Side-chain swaps in a nanobody against a DUF3024 protein

The target is a DUF3024 domain-containing protein from Actinomycetes, or one domain of it: MAAVSTPEIHVRRIASYCAGRVPNHLRDQVQVVHNVRGSAVTIIETRPPWDGSDGEWTRRPIAQLRYDRRRWRLWWPDRRNRWHAVDAPAAHSPDPLLEILDDPTRAPFW

The starting binder is a 113-residue nanobody: QVQLVESGGGLVQPGRSLRLSCAASGYTISNYRVAWYRQAPGKQRELVASISQFGSLNYADSVKGRFTISRDNGKNTVYLQMNSLKPEDTAVYYCNVFYDDYWGQGTQVTVSS

The predicted pose of the binder on its target:
């Protein structure tokens, strides 16, 4: 509760993960971005309006990493976008949690 | 235009080795998680190995200890070293990145006495 900021180097790591998710030539069709709010970083899939308008892109939450007491924990959104903790140990950096997102033997987030 | 081209397949006897290459053009491969997949006749395509932009590795249980994925950023290429090959490794091997639903021709690996 005393610390509300996330380590900048860890947030850059999450940003790099997001940037490497979608090849550059597909970025007009889908992007993966991150949103930092307090001690939470949300990974979001975005797509342009399907009608081709210049309107707001859709946003689908994929996962959320929450930083507390120098540890990261992973959360997943149910179909109503309510957050639930993933059954995994807290980690000192985002990397072990990001690997869960890419592990085909765990519940798919994508 | 962006593409990944697979090469290095062939016909080999059980117990031998092959090294597959995934050469990229049109983008920088070290920015992405690149994965090797394989598809045997009549079966679904399955993930074999992947290497993340950070160098983190993932392997299917069936190939752990025998296959090694690696990346050479200077050649813009990802490799799959396949040791101790078995007949059940026979398949067409493909490389790809996430979200890209274009698949190249792949490279055939046949392990047979």

The target site includes a largely helical stretch from Arg13 to Leu26, strand residues such as Val32 and Glu45, and an acid-rich stretch from Asp95 to Thr105. The nanobody meets it mainly with its three binding loops, CDR1, CDR2 and CDR3. Numbering runs sequentially along each chain and follows no antibody scheme.

Nothing here is measured; every structure and outcome is a computed prediction. Each variant is made from the parent, the best design so far, and replaces it only by improving on it.

Does the CDR3 variant Tyr99Asp bind more tightly than the starting design? No, predicted binding is far weaker. The tyrosine lies among target Arg21, Val22, Val30, Val32 and Trp110 and hydrogen-bonds to Glu45. With aspartate, the binder has no reliable placement. A short acid probably leaves this pocket unfilled and repels the glutamate.

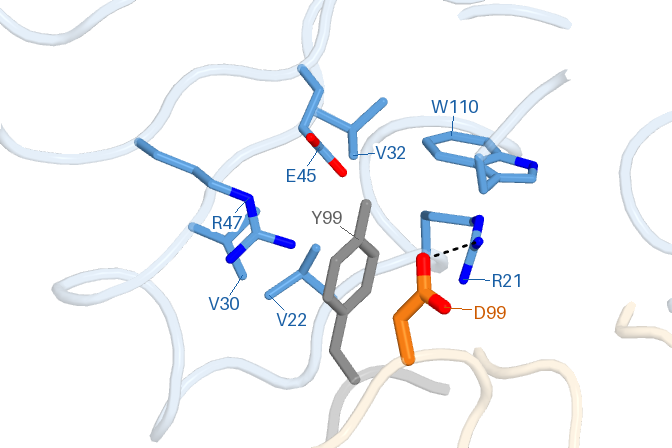
Tyr99Asp near target Arg21, Val32 and Glu45, with the old side chain gray, the new one orange and target residues blue. In every panel, a dashed line is a polar contact in that particular model; the discussion ignores those that don't recur across predictions.

Does Ser50Tyr, in CDR2, improve recognition of the target? Yes, predicted recognition improves, and this variant becomes the parent. Serine makes no steady contact, whereas tyrosine reaches target Asp102, Asp103 and Pro104. Binder Arg33 loses its salt bridges to target Glu99 and Asp102 but gains a hydrogen bond to the Asp102 backbone, and binder Ser52 gains one to Glu99. The ring likely helps by covering unused surface.

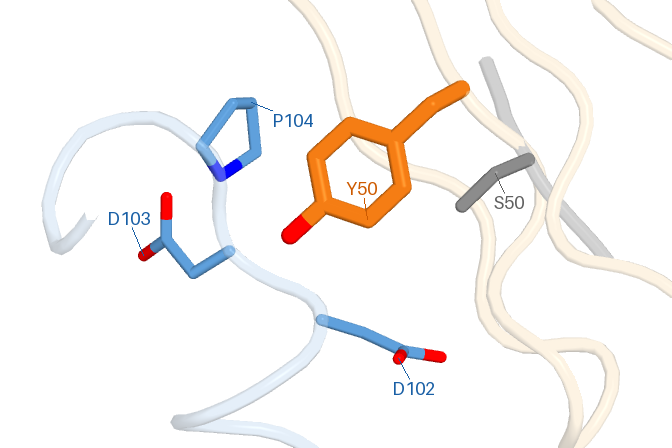
Ser50Tyr beside target Asp102, Asp103 and Pro104.

Does Arg33Ala, in CDR1, compromise binding? Yes, predicted binding suffers greatly. Arginine bonds to the backbone of target Asp102 and rests against Pro104, while alanine only grazes Gly20. Binder Ser52, Gln53 and Phe54 also lose contacts, suggesting that the long side chain helps seat CDR2.

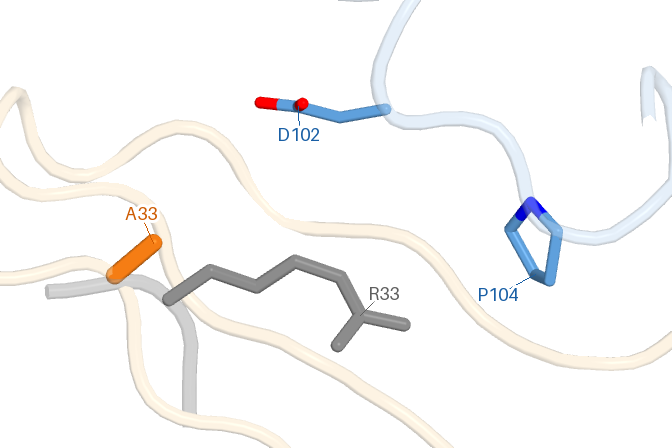
Arg33Ala with target Asp102 and Pro104.

Does a variant with Tyr50Ser and Gln53Leu, both in CDR2, bind more tightly? No, modelled binding is much weaker, with no dependable arrangement of the complex. Serine gives up the ring beside target Pro104, and leucine cannot reproduce glutamine's hydrogen bond to the backbone of target Tyr17. Either loss could matter.

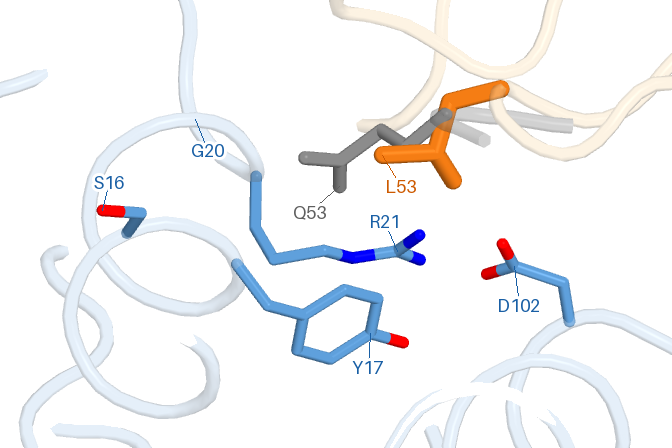
Gln53Leu with target Tyr17, Gly20 and Asp102.

Does Ser52Gln, in CDR2, improve recognition? No, predicted recognition worsens sharply. Serine sits against target Asp102 and hydrogen-bonds to Glu99. Glutamine can also donate hydrogen bonds but may be too long for this space, although the variant's placement is too uncertain to confirm that.

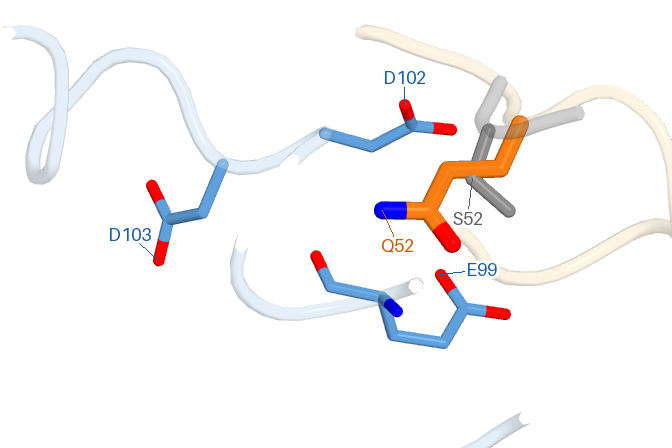
Ser52Gln laid onto the earlier design's pose, with target Glu99, Asp102 and Asp103.

Do the CDR2 swaps Tyr50Thr and Phe54Tyr compromise binding? Yes, severely in the prediction, which yields no trustworthy complex. The parent's Phe54 nestles among target Arg13, Tyr17, Asp95, Leu98 and Glu99, where an added hydroxyl might fit poorly. But threonine also removes the ring at position 50, so neither swap can be blamed alone.

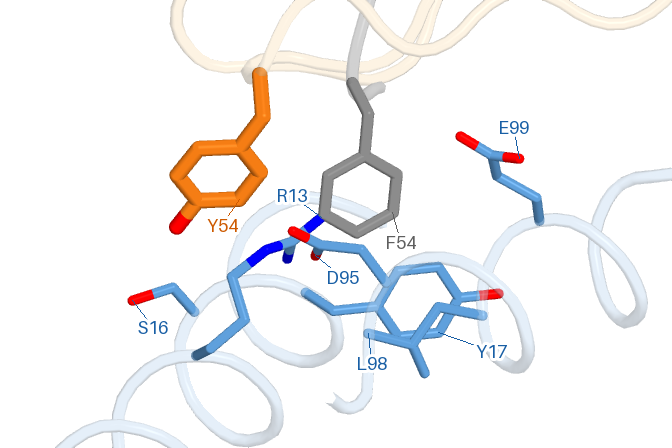
Phe54Tyr among target Arg13, Tyr17, Leu98 and Glu99.

Does combining Asn31Ser in CDR1 with Tyr50Gln tighten binding? No, it is predicted to be far weaker, and the binder's position becomes uncertain. Asn31 only brushes target Gly20, whereas Tyr50 covers target Asp102 through Pro104. Losing the flat ring is the likelier cause, though the pair does not isolate it.

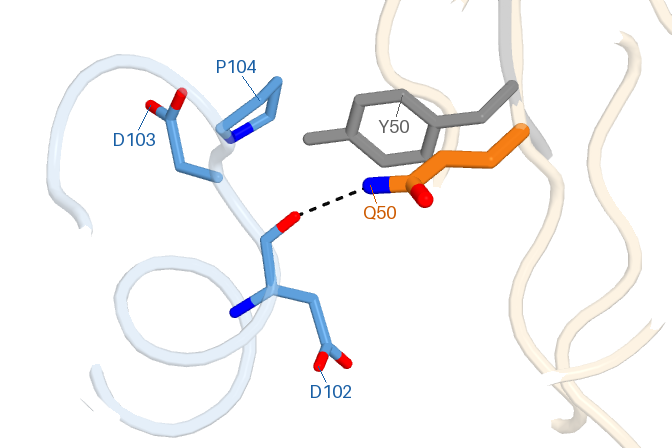
Tyr50Gln beside target Asp102, Asp103 and Pro104.

Do Val97Phe and Phe98Val, in CDR3, improve recognition? No, computed recognition is much worse. The new Phe97 leans on target Pro23 and His25, while Val98 keeps the contact with target Arg21 but no longer reaches Asp102. Binder Ser52 and Gln53 also lose contacts with that aspartate, which may outweigh the added surface.

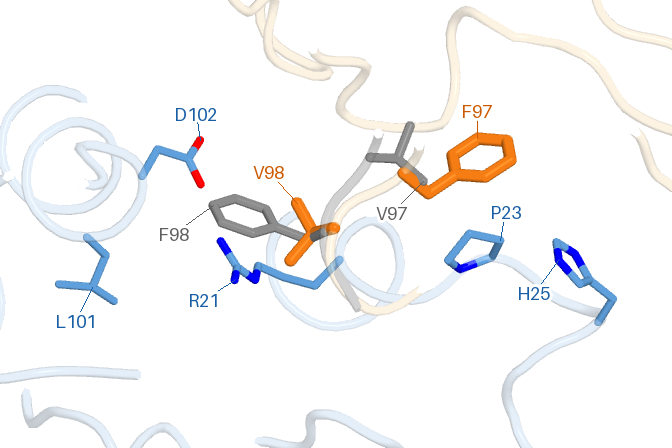
Val97Phe and Phe98Val with target Arg21, Pro23, His25 and Asp102.

Does Gln53Lys compromise binding? Yes, the predicted loss is large. Lysine still lies along target Tyr17 but loses the hydrogen bond to its backbone and the contact with Gly20. A new bond from binder Tyr50 to target Asp103 does not compensate. A neutral amide probably suits this spot near target Arg21 better than a positive charge.

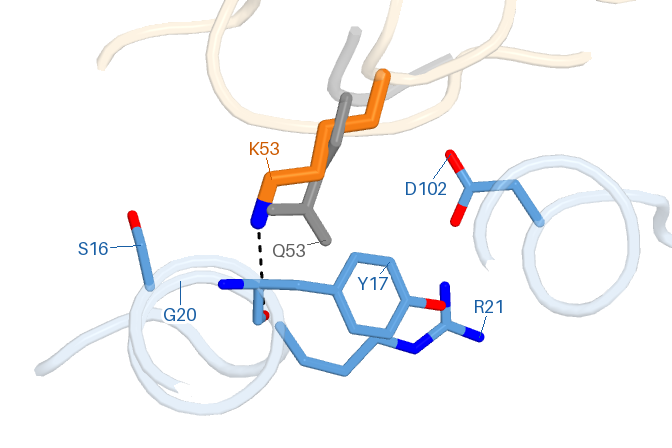
Gln53Lys with target Tyr17, Gly20 and Arg21.

Does the CDR1 variant with Asn31His and Tyr32Leu bind more tightly? Yes, it is predicted to, and both swaps pass into the parent. Histidine, like asparagine, only skims target Gly20. Leucine keeps tyrosine's contact with target Pro23 but gives up Gly20 and a hydrogen bond to the Asn24 backbone. The benefit may be indirect, since binder Gln53 now hydrogen-bonds to target Arg21.

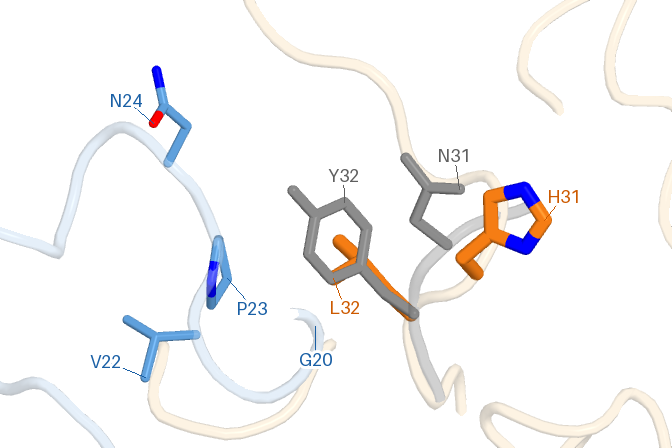
Asn31His and Tyr32Leu with target Gly20, Pro23 and Asn24.

Does Leu32Tyr, with His31 retained, improve recognition? No, modelled recognition worsens. Tyrosine regains target Gly20, but binder Gln53 loses its hold on target Arg21. This reversal isolates a contribution from leucine and shows that a residue can touch more of the target while the whole interface fares worse.

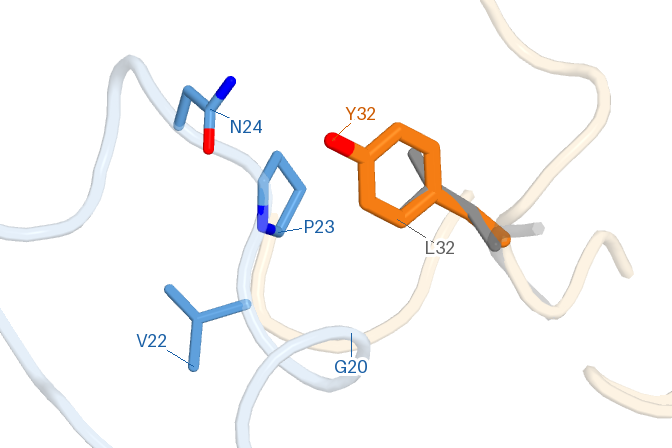
Leu32Tyr with target Gly20, Val22, Pro23 and Asn24.

Does Asp100Leu, in CDR3, compromise binding? No, predicted binding about matches the parent's, and Asp100 stays. Aspartate rests on target Leu26, while leucine makes only glancing contact with His25 and Leu26. The position seems peripheral, with little for a hydrophobic side chain to gain.

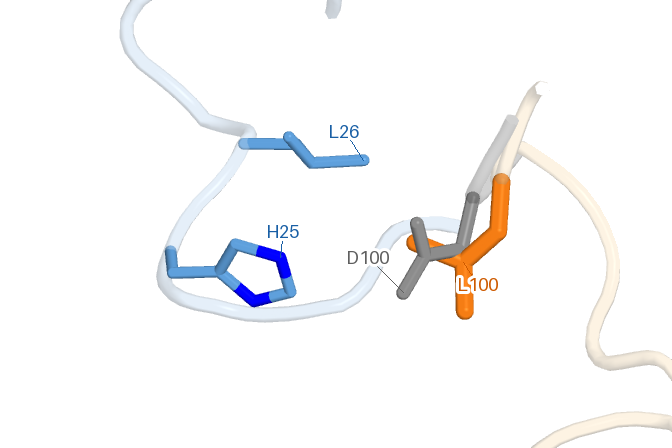
Asp100Leu beside target His25 and Leu26.

Does the Tyr99Trp variant bind more tightly? No, binding is expected to be weaker. Tryptophan keeps contact with target Arg21, Val22, Val30, Val32 and Trp110 but loses Glu45. An aromatic ring apparently does part of the job here, and tyrosine's hydroxyl adds the hydrogen bond that completes the fit.

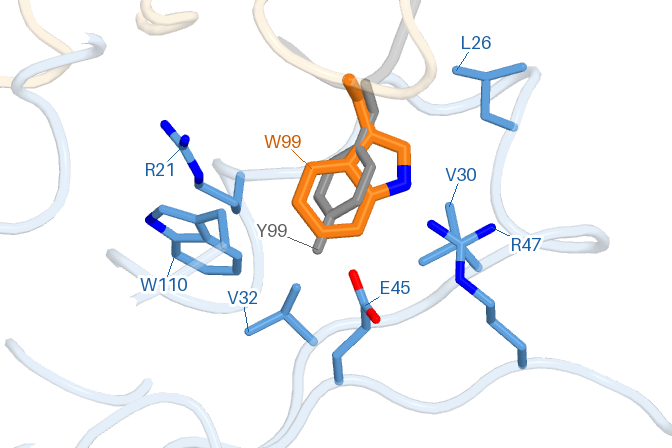
Tyr99Trp among target Val30, Val32, Glu45 and Trp110.

Does Phe54Asn improve recognition? No, predicted recognition falls steeply, and no convincing binding arrangement emerges. Phenylalanine lies against target Tyr17 and Leu98, flanked by Arg13, Asp95 and Glu99. A small polar amide probably cannot cover the hydrophobic part of this patch.

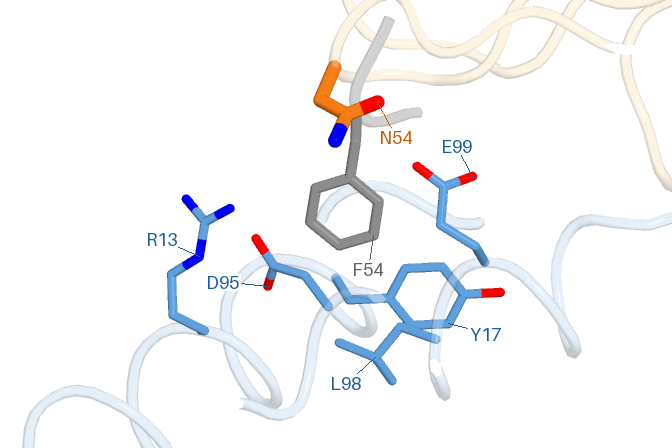
Phe54Asn laid onto the earlier design's pose, with target Tyr17, Asp95 and Leu98.

Does Phe98Arg compromise binding? No, it is a predicted improvement and becomes the parent. Phenylalanine touches target Arg21 and Trp110. Arginine stays against Arg21 and forms a salt bridge with target Asp102, which seems to outweigh having two positive charges close together. Binder Gln53 loses its hydrogen bond to Arg21, so that bond appears dispensable here.

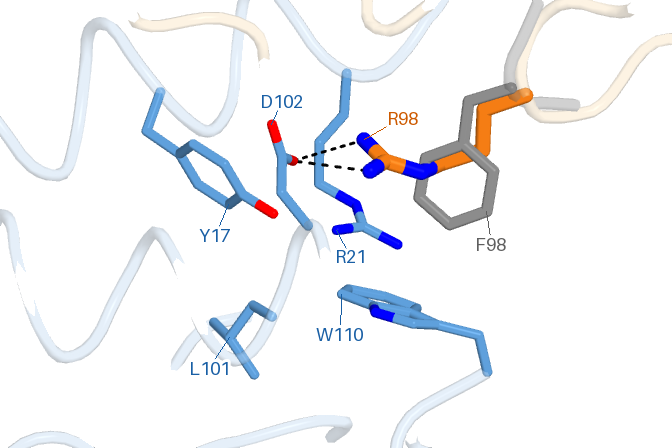
Phe98Arg with target Arg21, Asp102 and Trp110.

Does the variant with Gln53Asp and Arg98Glu bind more tightly? No, computed binding is far weaker, without a credible placement. Both parent residues touch target Arg21 and Asp102. Acids might attract the arginine, but they remove the salt bridge and probably repel the aspartate. Their separate effects are unknown.

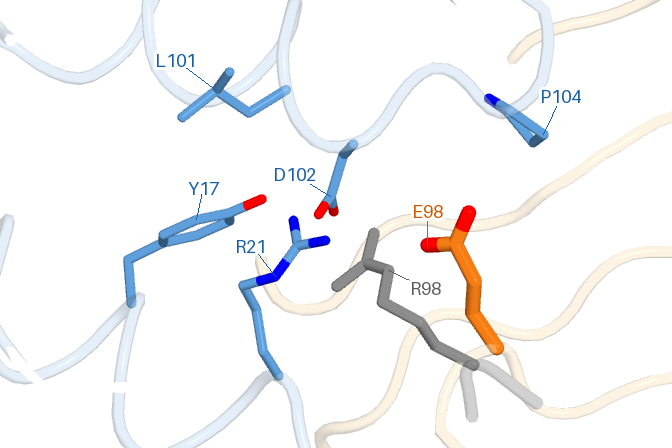
Arg98Glu laid onto the earlier design's pose, with target Arg21 and Asp102.

Does Leu32Tyr improve recognition now that the binder carries Arg98? No, predicted recognition is far worse. Leucine sits on target Pro23, while with tyrosine the binder cannot be placed with confidence. The contacts do not explain why this swap costs more than it does in the earlier parent.

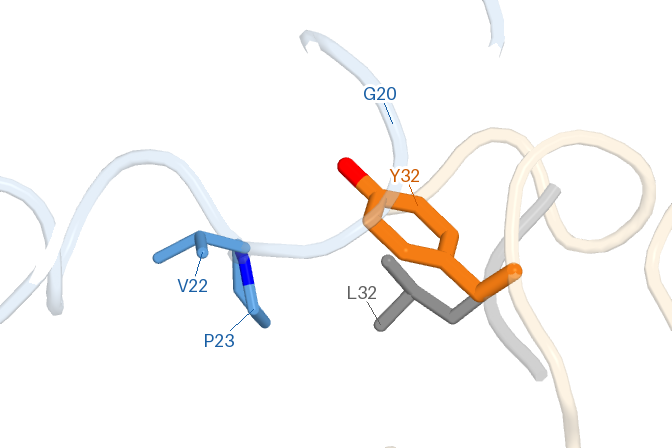
Leu32Tyr with target Gly20, Val22 and Pro23.

Does Phe54Pro compromise binding? Yes, modelled binding drops greatly, leaving the geometry of the complex in doubt. Proline removes the aromatic ring that meets target Tyr17, Asp95, Leu98 and Glu99. As with asparagine, the missing ring is a likely cause, and proline may also distort the loop.

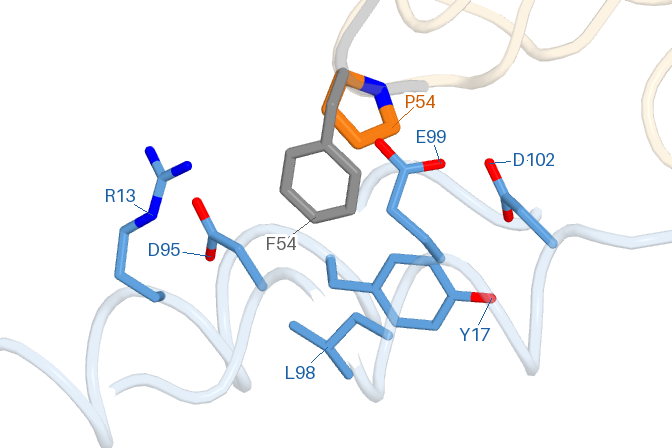
Phe54Pro laid onto the earlier design's pose, with target Tyr17, Leu98 and Glu99.

The best design overall carries Asn31His, Tyr32Leu, Ser50Tyr and Phe98Arg. Its interface is modelled with confidence, and it is predicted to bind far better than the starting design.

Its sequence is: QVQLVESGGGLVQPGRSLRLSCAASGYTISHLRVAWYRQAPGKQRELVAYISQFGSLNYADSVKGRFTISRDNGKNTVYLQMNSLKPEDTAVYYCNVRYDDYWGQGTQVTVSS

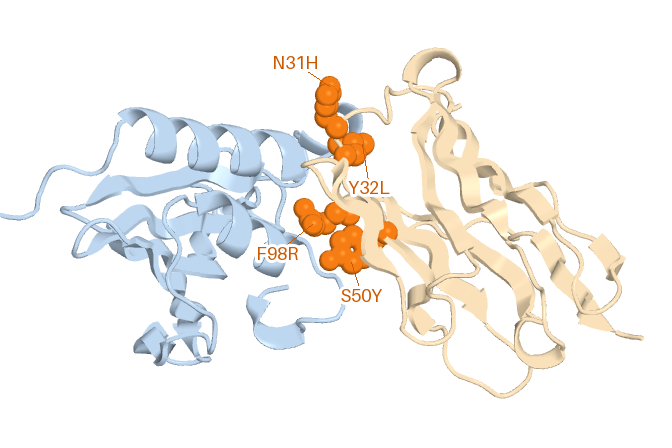
The whole final complex, with the target pale blue, the binder pale orange and side chains that differ from the start as orange spheres.

The predictions favor a binder that surrounds target Asp102. On the binder, Arg33 bonds to that residue's backbone, Arg98 pairs with its charge, and Tyr50 covers it along with neighboring Asp103 and Pro104. A small hydrogen-bonding side chain, Ser52, suits target Glu99, and the neutral amide of Gln53 suits the backbone of target Tyr17.

They also favor two aromatic anchors on the binder: Phe54 against target Tyr17 and Leu98, and Tyr99 in the valine-lined pocket, with its hydroxyl available to target Glu45. Leucine is preferred to tyrosine at binder position 32, over target Pro23. Binder position 100 tolerates leucine, and His31 has no demonstrated benefit of its own.

The changes to avoid, on these predictions, are removing the rings at binder positions 50, 54 and 99, shortening Arg33, lengthening Ser52 and replacing Gln53 with lysine. New acids facing target Glu45 or Asp102 also look unfavorable, though the evidence at Asp102 comes from a pair of swaps made together.